Student: This site mixes greasy side chains with polar and positively charged ones, across helices and loops. How can a small binder cover the greasy parts without burying polar groups unpartnered? The target is 6-O-methylguanine-DNA methyltransferase from Debaryomycetaceae.

Target sequence: MRLTDESKAFHFGVYSIVFQIPYGKVTSYGHIAYLLNKPQNSRQVGSSLKHCSFIISQLNENLDPSNSDWLNVNELPWWRVVSSSGKISPREANGQYIQRDKLLQENVAVSEGHMVDMDEYGWFPEDINY

Starting minibinder, 63 residues: LSEEDLEYFLNMMFEHADIINAAFDRFPIEDDDDLERAAAEFSKQNPEITEEEFLAYAREYLA

Structure prediction before any mutation:
Amino acid sequence: MRLTDESKAFHFGVYSIVFQIPYGKVTSYGHIAYLLNKPQNSRQVGSSLKHCSFIISQLNENLDPSNSDWLNVNELPWWRVVSSSGKISPREANGQYIQRDKLLQENVAVSEGHMVDMDEYGWFPEDINY
Amino acid sequence: LSEEDLEYFLNMMFEHADIINAAFDRFPIEDDDDLERAAAEFSKQNPEITEEEFLAYAREYLA
């Protein structure tokens, strides 16, 4: 295996929500979990994003790029997801610096302590189509 | 990790999410000793995931 159908649906929902985060805004792992109606699963949202290349390759299996379910991992704005406090999470060795640079390119300020002001840049819809 | 091992890890992380999350909540993990205590307690109450499997998941998650 083979990701199960239930886990595939969860991961797809994560990426669908992440693709909808507006340019220049961020959201939290916990809010994504909330929108998926799985508020206890913010850690699993983190795993979806950490391993997105592998998981998306499985989700795209037997789909061609014209299919509406096909996901372009190269366009996934993973850098727009931070902790609820605004802290940038390390993804791998230099991941938090890569994330900071991508956010700065979108004019999202990141402090020297790797913090984003969630009051200014946070995107927290109550409901979303995914 | 091989692709096969990564598939297994991701399925276990999702399938056992409630158990794994409860272990991290019960044993705030600050170092490997905390992690080993959590793994031992987790394996005692949840025989479908061995202590070694839990440690592998936790280390991959924390890395």

Tutor: It needs to match both shape and chemistry, and the starting design has no reliably predicted placement on the target. Every structure and outcome here is computed, not measured in a laboratory. Mutations always refer to the binder, and each design is compared with the best design so far.

Student: What happens with M13E+I29V+D32E+E60D?

Tutor: It ranks worse, so the start stays. A methionine in helix 1 becomes acidic, alongside conservative swaps in helices 3 and 4. Neither design docks convincingly, so contacts cannot explain the difference.

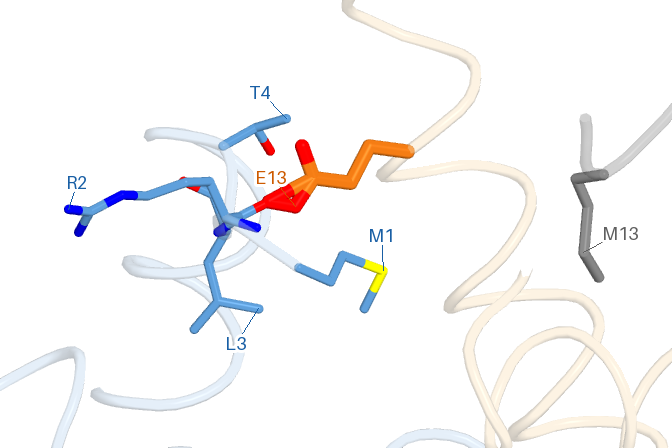
M13E near target M1, R2, L3 and T4, with the old binder laid onto the new pose, the old side chain gray, the new one orange and target residues blue. Only one of the repeated predictions is pictured each time, with dashes for its possible hydrogen bonds; only those that persist from model to model count as bonds in the text.

Student: And F9L+L10R+N21I+E60S?

Tutor: This comes out behind in the prediction, and the start remains. Helix 1 trades a greasy leucine for a charge and helix 2 gains an isoleucine, but placement is still uncertain and no single mutation can be blamed.

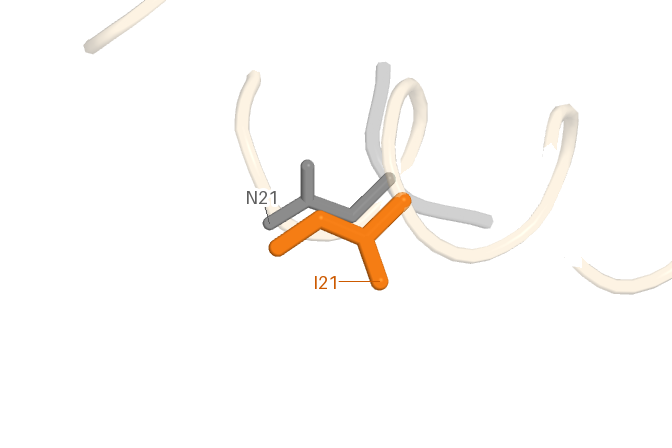
N21I, with the old binder laid onto the new pose and no target residue close enough to draw.

Student: What about L6Y+M13E+D32E?

Tutor: It is predicted to improve binding and becomes the best design so far. A defined pose appears. In helix 1, Y6 rests against target H51 and F54, while E13 lies against target Q44 and hydrogen-bonds to S47. In helix 3, E32 grazes target R43. The tyrosine ring and the glutamate's acceptor oxygens plausibly suit those partners, but the mutations share the credit.

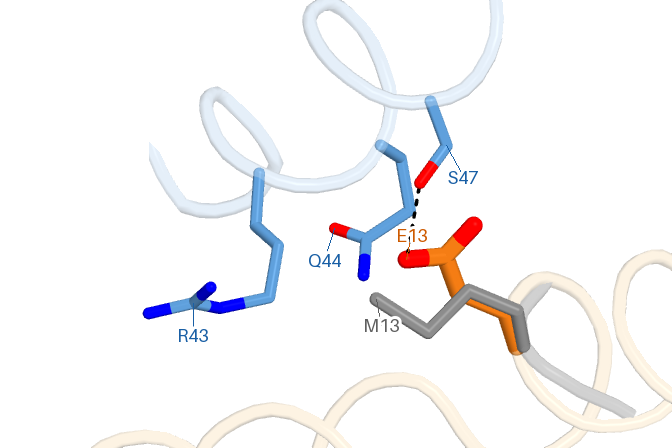
M13E beside target R43, Q44 and S47.

Student: What does adding R59K do?

Tutor: It ranks better and is carried forward. Neither side chain at this helix 4 position keeps in touch with the target, and binder D25 loses its salt bridge to target R43. The contacts don't explain the gain.

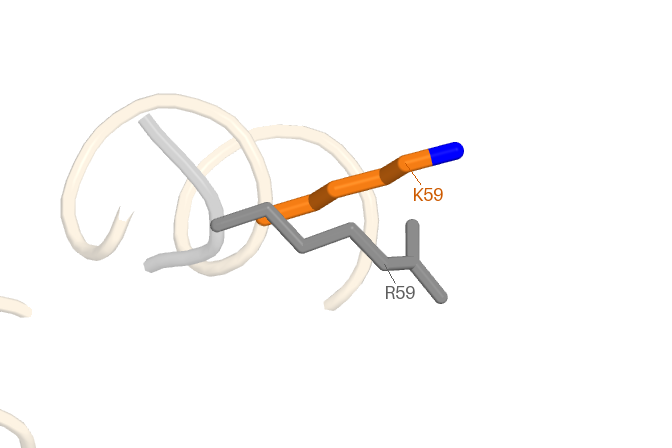
R59K, with no target residue near enough to show.

Student: How does L10M fare?

Tutor: The modelled interface deteriorates sharply, so leucine stays. Both side chains sit in helix 1 against target L3, H51, F54 and I55, though binder E13 loses its hydrogen bond to target Q44. The longer, more flexible methionine may fit this largely greasy patch less snugly.

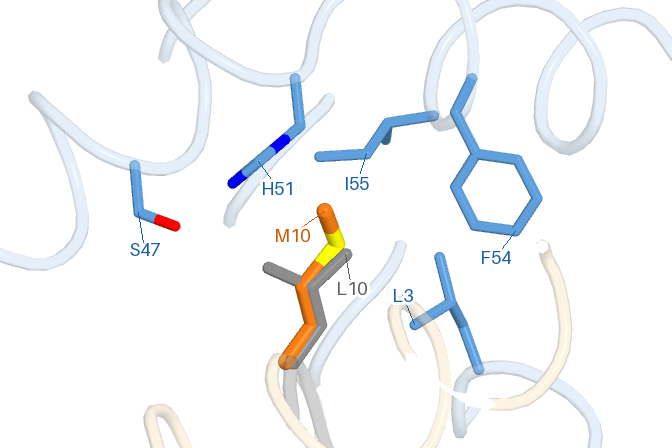
L10M among target L3, S47, H51, F54 and I55.

Student: And Y6V+E13V+A17L+D25K?

Tutor: It ranks far worse and is dropped, with no dependable pose left. Binder Y6 had covered target H51 and F54, and E13 had hydrogen-bonded to target Q44 and S47, which a valine side chain cannot do. In helix 2, leucine may crowd target Q44 where A17 fitted, and K25 may repel target R43. Any of these could contribute.

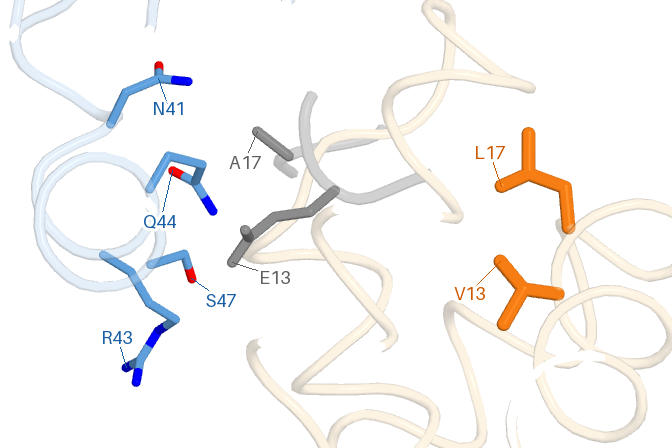
E13V and A17L near target N41, R43, Q44 and S47, with the variant laid onto the earlier design's pose.

Student: What comes of E3L+F9K+E13Q+I20T?

Tutor: It is predicted to diminish binding greatly and is set aside. Binder E3 had leaned on target F54, F9 had brushed target S47 and H51, and I20 had skimmed target R43. Now the docking is uncertain. Glutamine at 13 could still form hydrogen bonds, but this group cannot show whether it would suffice.

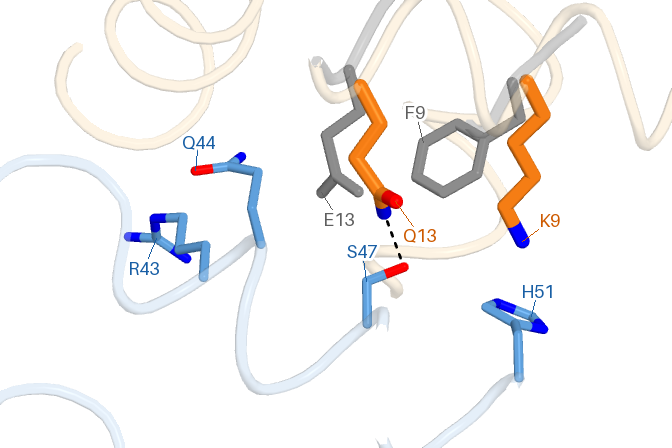
E13Q and F9K near target R43, Q44, S47 and H51.

Student: What about E3F+F14D+F24D+E36Y?

Tutor: This falls far behind in the prediction, loses its defined pose and is discarded. Binder F14 had lain against target E6, S7 and F10, and F24 against target R43. Aspartates offer little of that packing surface. Binder E36 also had a salt bridge to target K50 and a hydrogen bond to H51, and tyrosine lacks its charge. The causes can't be separated.

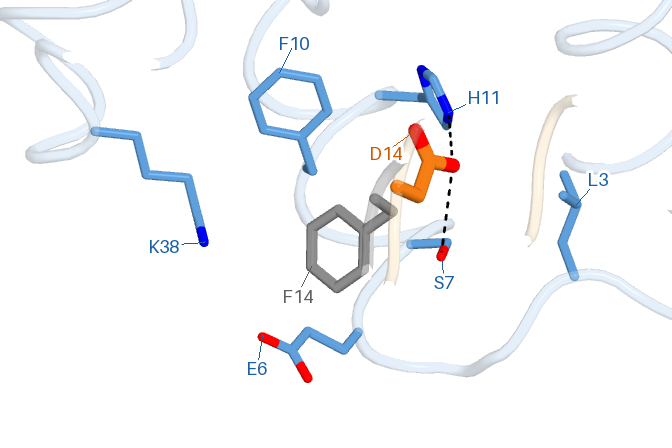
F14D with target L3, E6, S7, F10, H11 and K38.

Student: How about L10I?

Tutor: It ranks worse, so leucine remains. Isoleucine meets the same target residues, L3, H51, F54 and I55. However, binder E7 loses its hydrogen bond to target Q58, and binder N11 loses its hold on target L3 and the T4 backbone. Branching nearer the backbone may shift the helix. Together with methionine, this suggests that shape matters beyond greasiness.

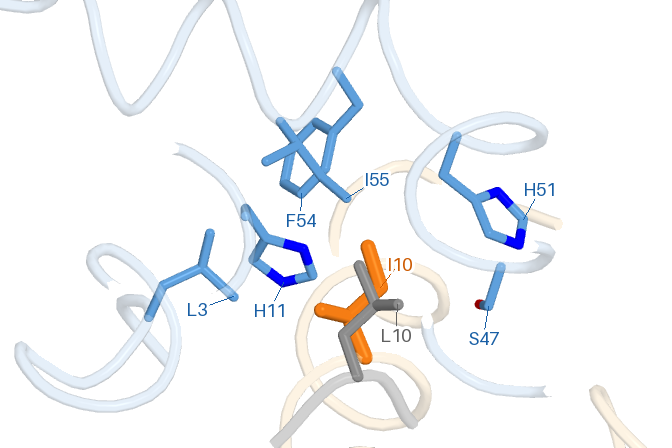
L10I surrounded by target L3, H11, S47, H51, F54 and I55.

Student: And E7F+F24I+E32R+D33E?

Tutor: It is predicted to impair binding severely and isn't kept. No reliable placement survives. Binder E7 had touched target M1, R2 and F54 and hydrogen-bonded to Q58, a bond phenylalanine cannot make. Binder F24 had covered target R43, while E32 and D33 both paired with target K50. Arginine at 32 could repel that lysine, though it is only one suspect.

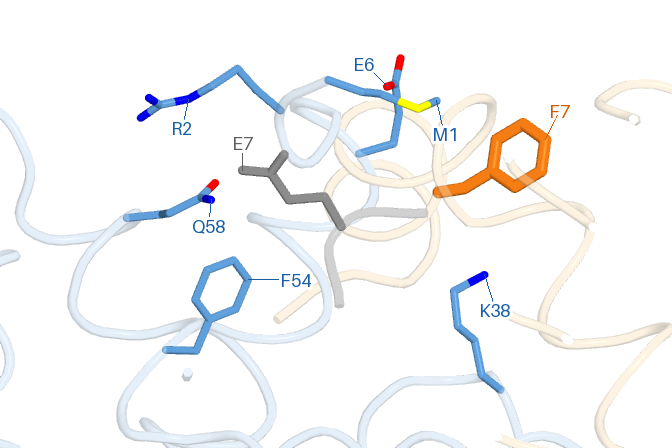
E7F near target M1, R2, F54 and Q58, with the variant laid onto the earlier design's pose.

Student: What does Y6F do?

Tutor: The modelled interface deteriorates, and tyrosine stays. The ring still meets target H51 and F54 without its hydroxyl, but binder L10 loses contact with target H51, and binder E13 its bond to target Q44. A subtle repositioning is possible, as no hydrogen bond from the hydroxyl explains the result.

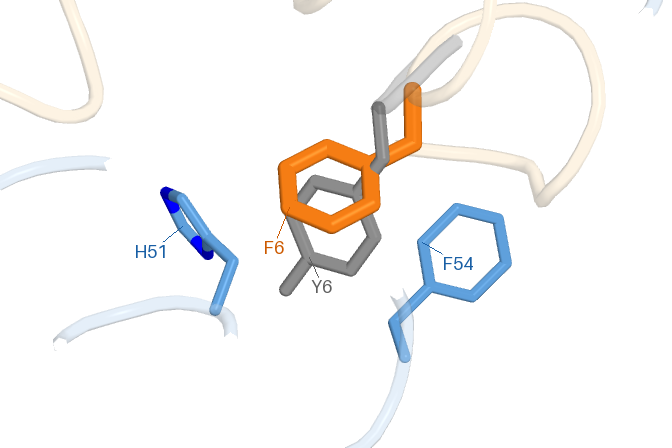
Y6F against target H51 and F54.

Student: And N11L?

Tutor: It comes out behind in the prediction, so asparagine stays. Leucine preserves this helix 1 position's packing on target M1 and L3 but cannot hydrogen-bond to the backbone of target R2 and T4. Binder E32 gains a salt bridge to target R43, while E13 loses its bond to target Q44. The target's loop backbone probably favors a polar partner.

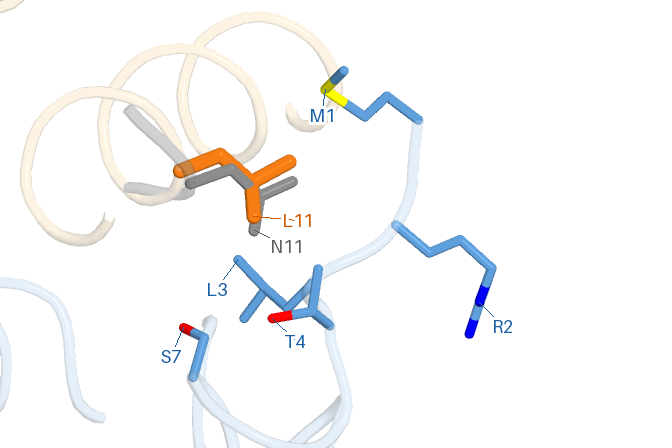
N11L beside target M1, R2, L3, T4 and S7.

Student: How does E3H+E13Y+E32Q turn out?

Tutor: It ranks far worse and is abandoned, with the pose unresolved. The replaced glutamates had contacted target F54, Q44, S47 and K50. Losing their negative charge may weaken the predicted attraction to a site rich in basic residues, and tyrosine may be too bulky at 13.

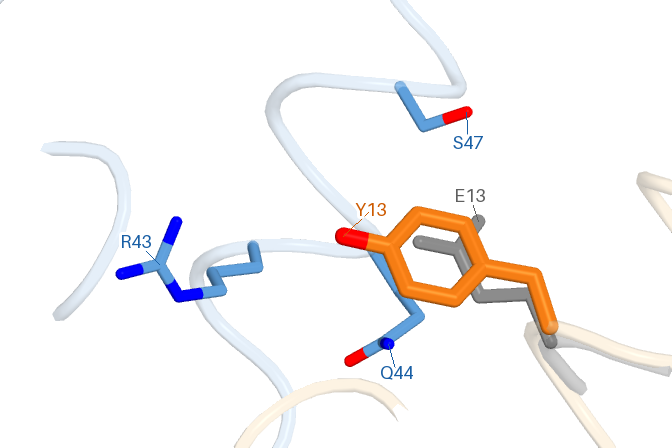
E13Y near target R43, Q44 and S47.

Student: What about F14I?

Tutor: It is predicted to impair binding, so phenylalanine stays. Isoleucine keeps target E6, S7 and F10 as neighbors and adds H11 and Q44. Binder N11 gains a hydrogen bond to target S7, and D25 a salt bridge to target R43. Yet binder E32 and D33 let go of target K50, and E13 loses its bond to target Q44. The flat ring may seat the binder better, despite touching fewer residues.

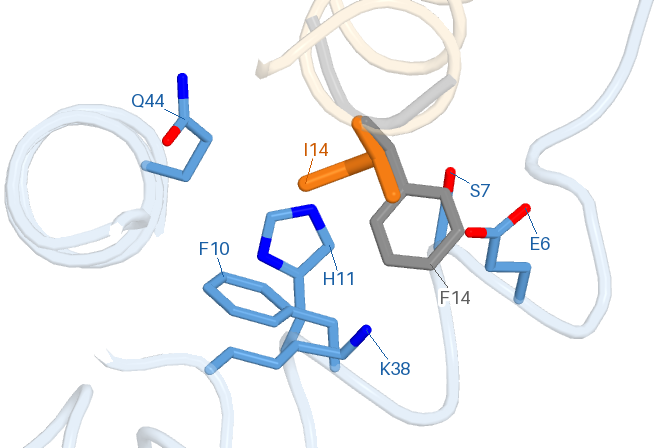
F14I among target E6, S7, F10, H11, K38 and Q44.

Student: And E13R?

Tutor: The modelled interface deteriorates drastically, so glutamate stays. Its hydrogen bonds to target Q44 and S47 give way to an uncertain pose. This mutation isolates position 13, where a long, positive side chain probably sits badly near target R43.

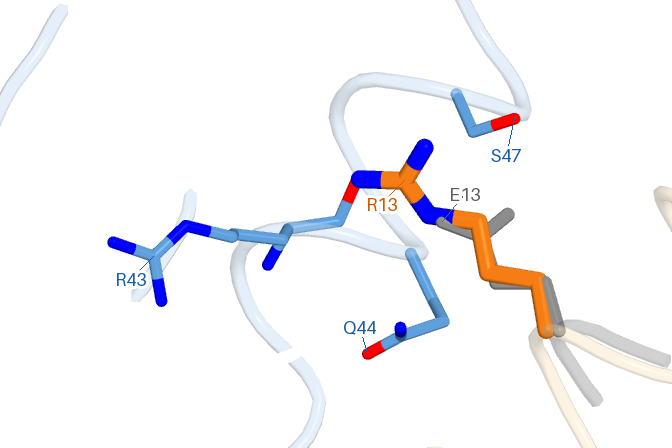
E13R alongside target R43, Q44 and S47.

Student: What happens with L1M?

Tutor: It is predicted to boost binding greatly and becomes the best design so far. Neither residue at the binder's loop-like tip makes lasting target contact. Elsewhere, binder N21 now packs against target R43 and E32 forms a salt bridge with it, though how the mutation causes this is unclear. Binder E13 loses its bond to target Q44 here too, so that loss alone is a weak explanation for earlier setbacks.

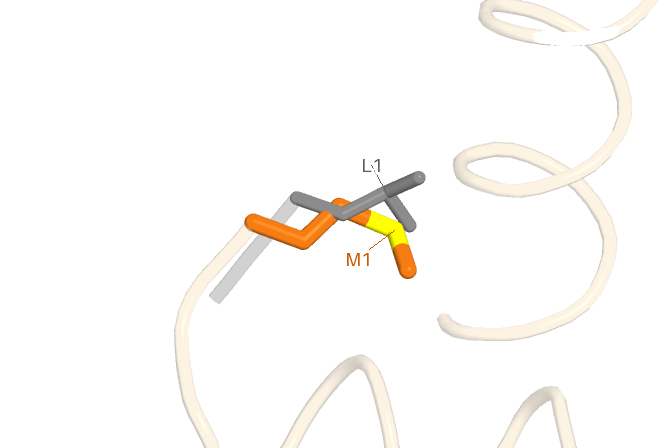
L1M, with no target residue within drawing range.

Student: How about E3D+Y8N+F14K+N21S?

Tutor: It ranks far worse, has no trustworthy pose and is left behind. Binder E3 had touched target F54, Y8 target M1, and F14 the patch around target F10. Binder N21 had lain against target R43 and hydrogen-bonded to Q44 and the Q40 backbone. Losing aromatic rings and shortening polar side chains could both matter.

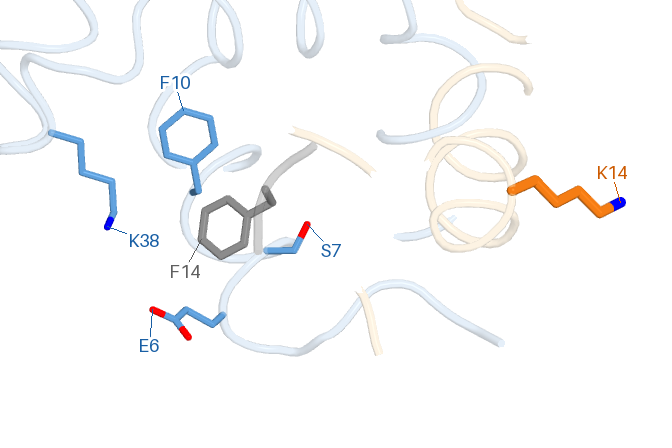
F14K near target E6, S7, F10 and K38, with the variant laid onto the earlier design's pose.

Student: And Y6L+D25E+E53A+L55I?

Tutor: This comes out ahead in the prediction and is kept. Binder L6 covers target H51 and F54 as tyrosine did, so a ring is not essential there. Position 25 in helix 2 and positions 53 and 55 in helix 4 make no sustained target contact, before or after. Binder E36 gains packing against target K50, but no single mutation can take the credit.

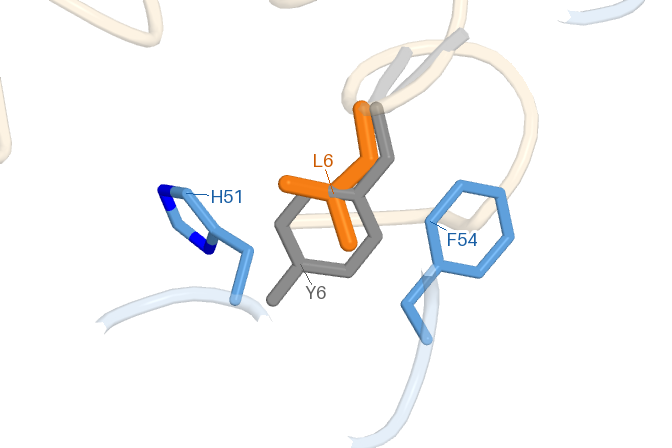
Y6L next to target H51 and F54.

Student: Which design is best overall?

Tutor: That last one, which ranks far better than the start and has a confidently predicted interface. It carries L1M+M13E+D25E+D32E+E53A+L55I+R59K, with position 6 back at leucine.

Final sequence: MSEEDLEYFLNMEFEHADIINAAFERFPIEDEDDLERAAAEFSKQNPEITEEAFIAYAKEYLA

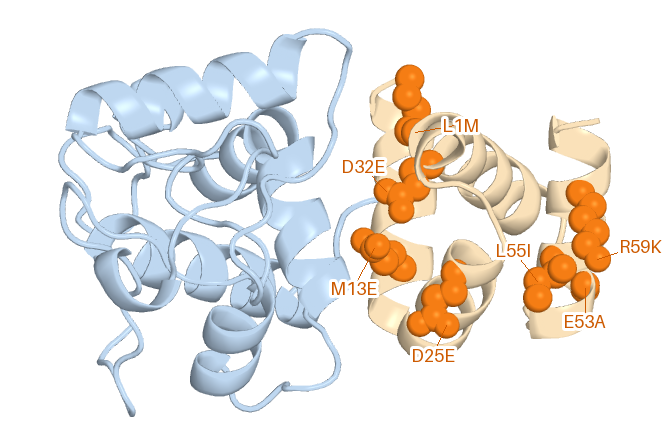
The final complex, with the target pale blue, the binder pale orange and side chains that differ from the start as orange spheres.

Student: So what does this target want from a binder?

Tutor: The predictions favor nonpolar packing along helix 1, bordered by polar partners. Binder L10 suits target L3, F54 and I55, leucine or tyrosine at 6 suits target H51 and F54, and aromatic F14 suits the patch around target F10. Binder N11 bonds to the target's loop backbone, E7 pairs with target R2 and Q58, and E13 with target S47.

In helix 2, small A17, polar N21 and aromatic F24 meet target Q40, R43 and Q44. In helix 3, acidic E32, D33 and E36 answer target R43 and K50. The evidence for these helices and for E7 is less direct, coming from modelled contacts and grouped mutations.

The predictions argue against arginine at 13, methionine or isoleucine at 10, leucine at 11, isoleucine at 14 and swapping tyrosine for phenylalanine at 6. They also discourage stripping several acidic or aromatic contacts at once. At this site, they favor well-fitted shapes and paired polar groups over simply adding greasy surface.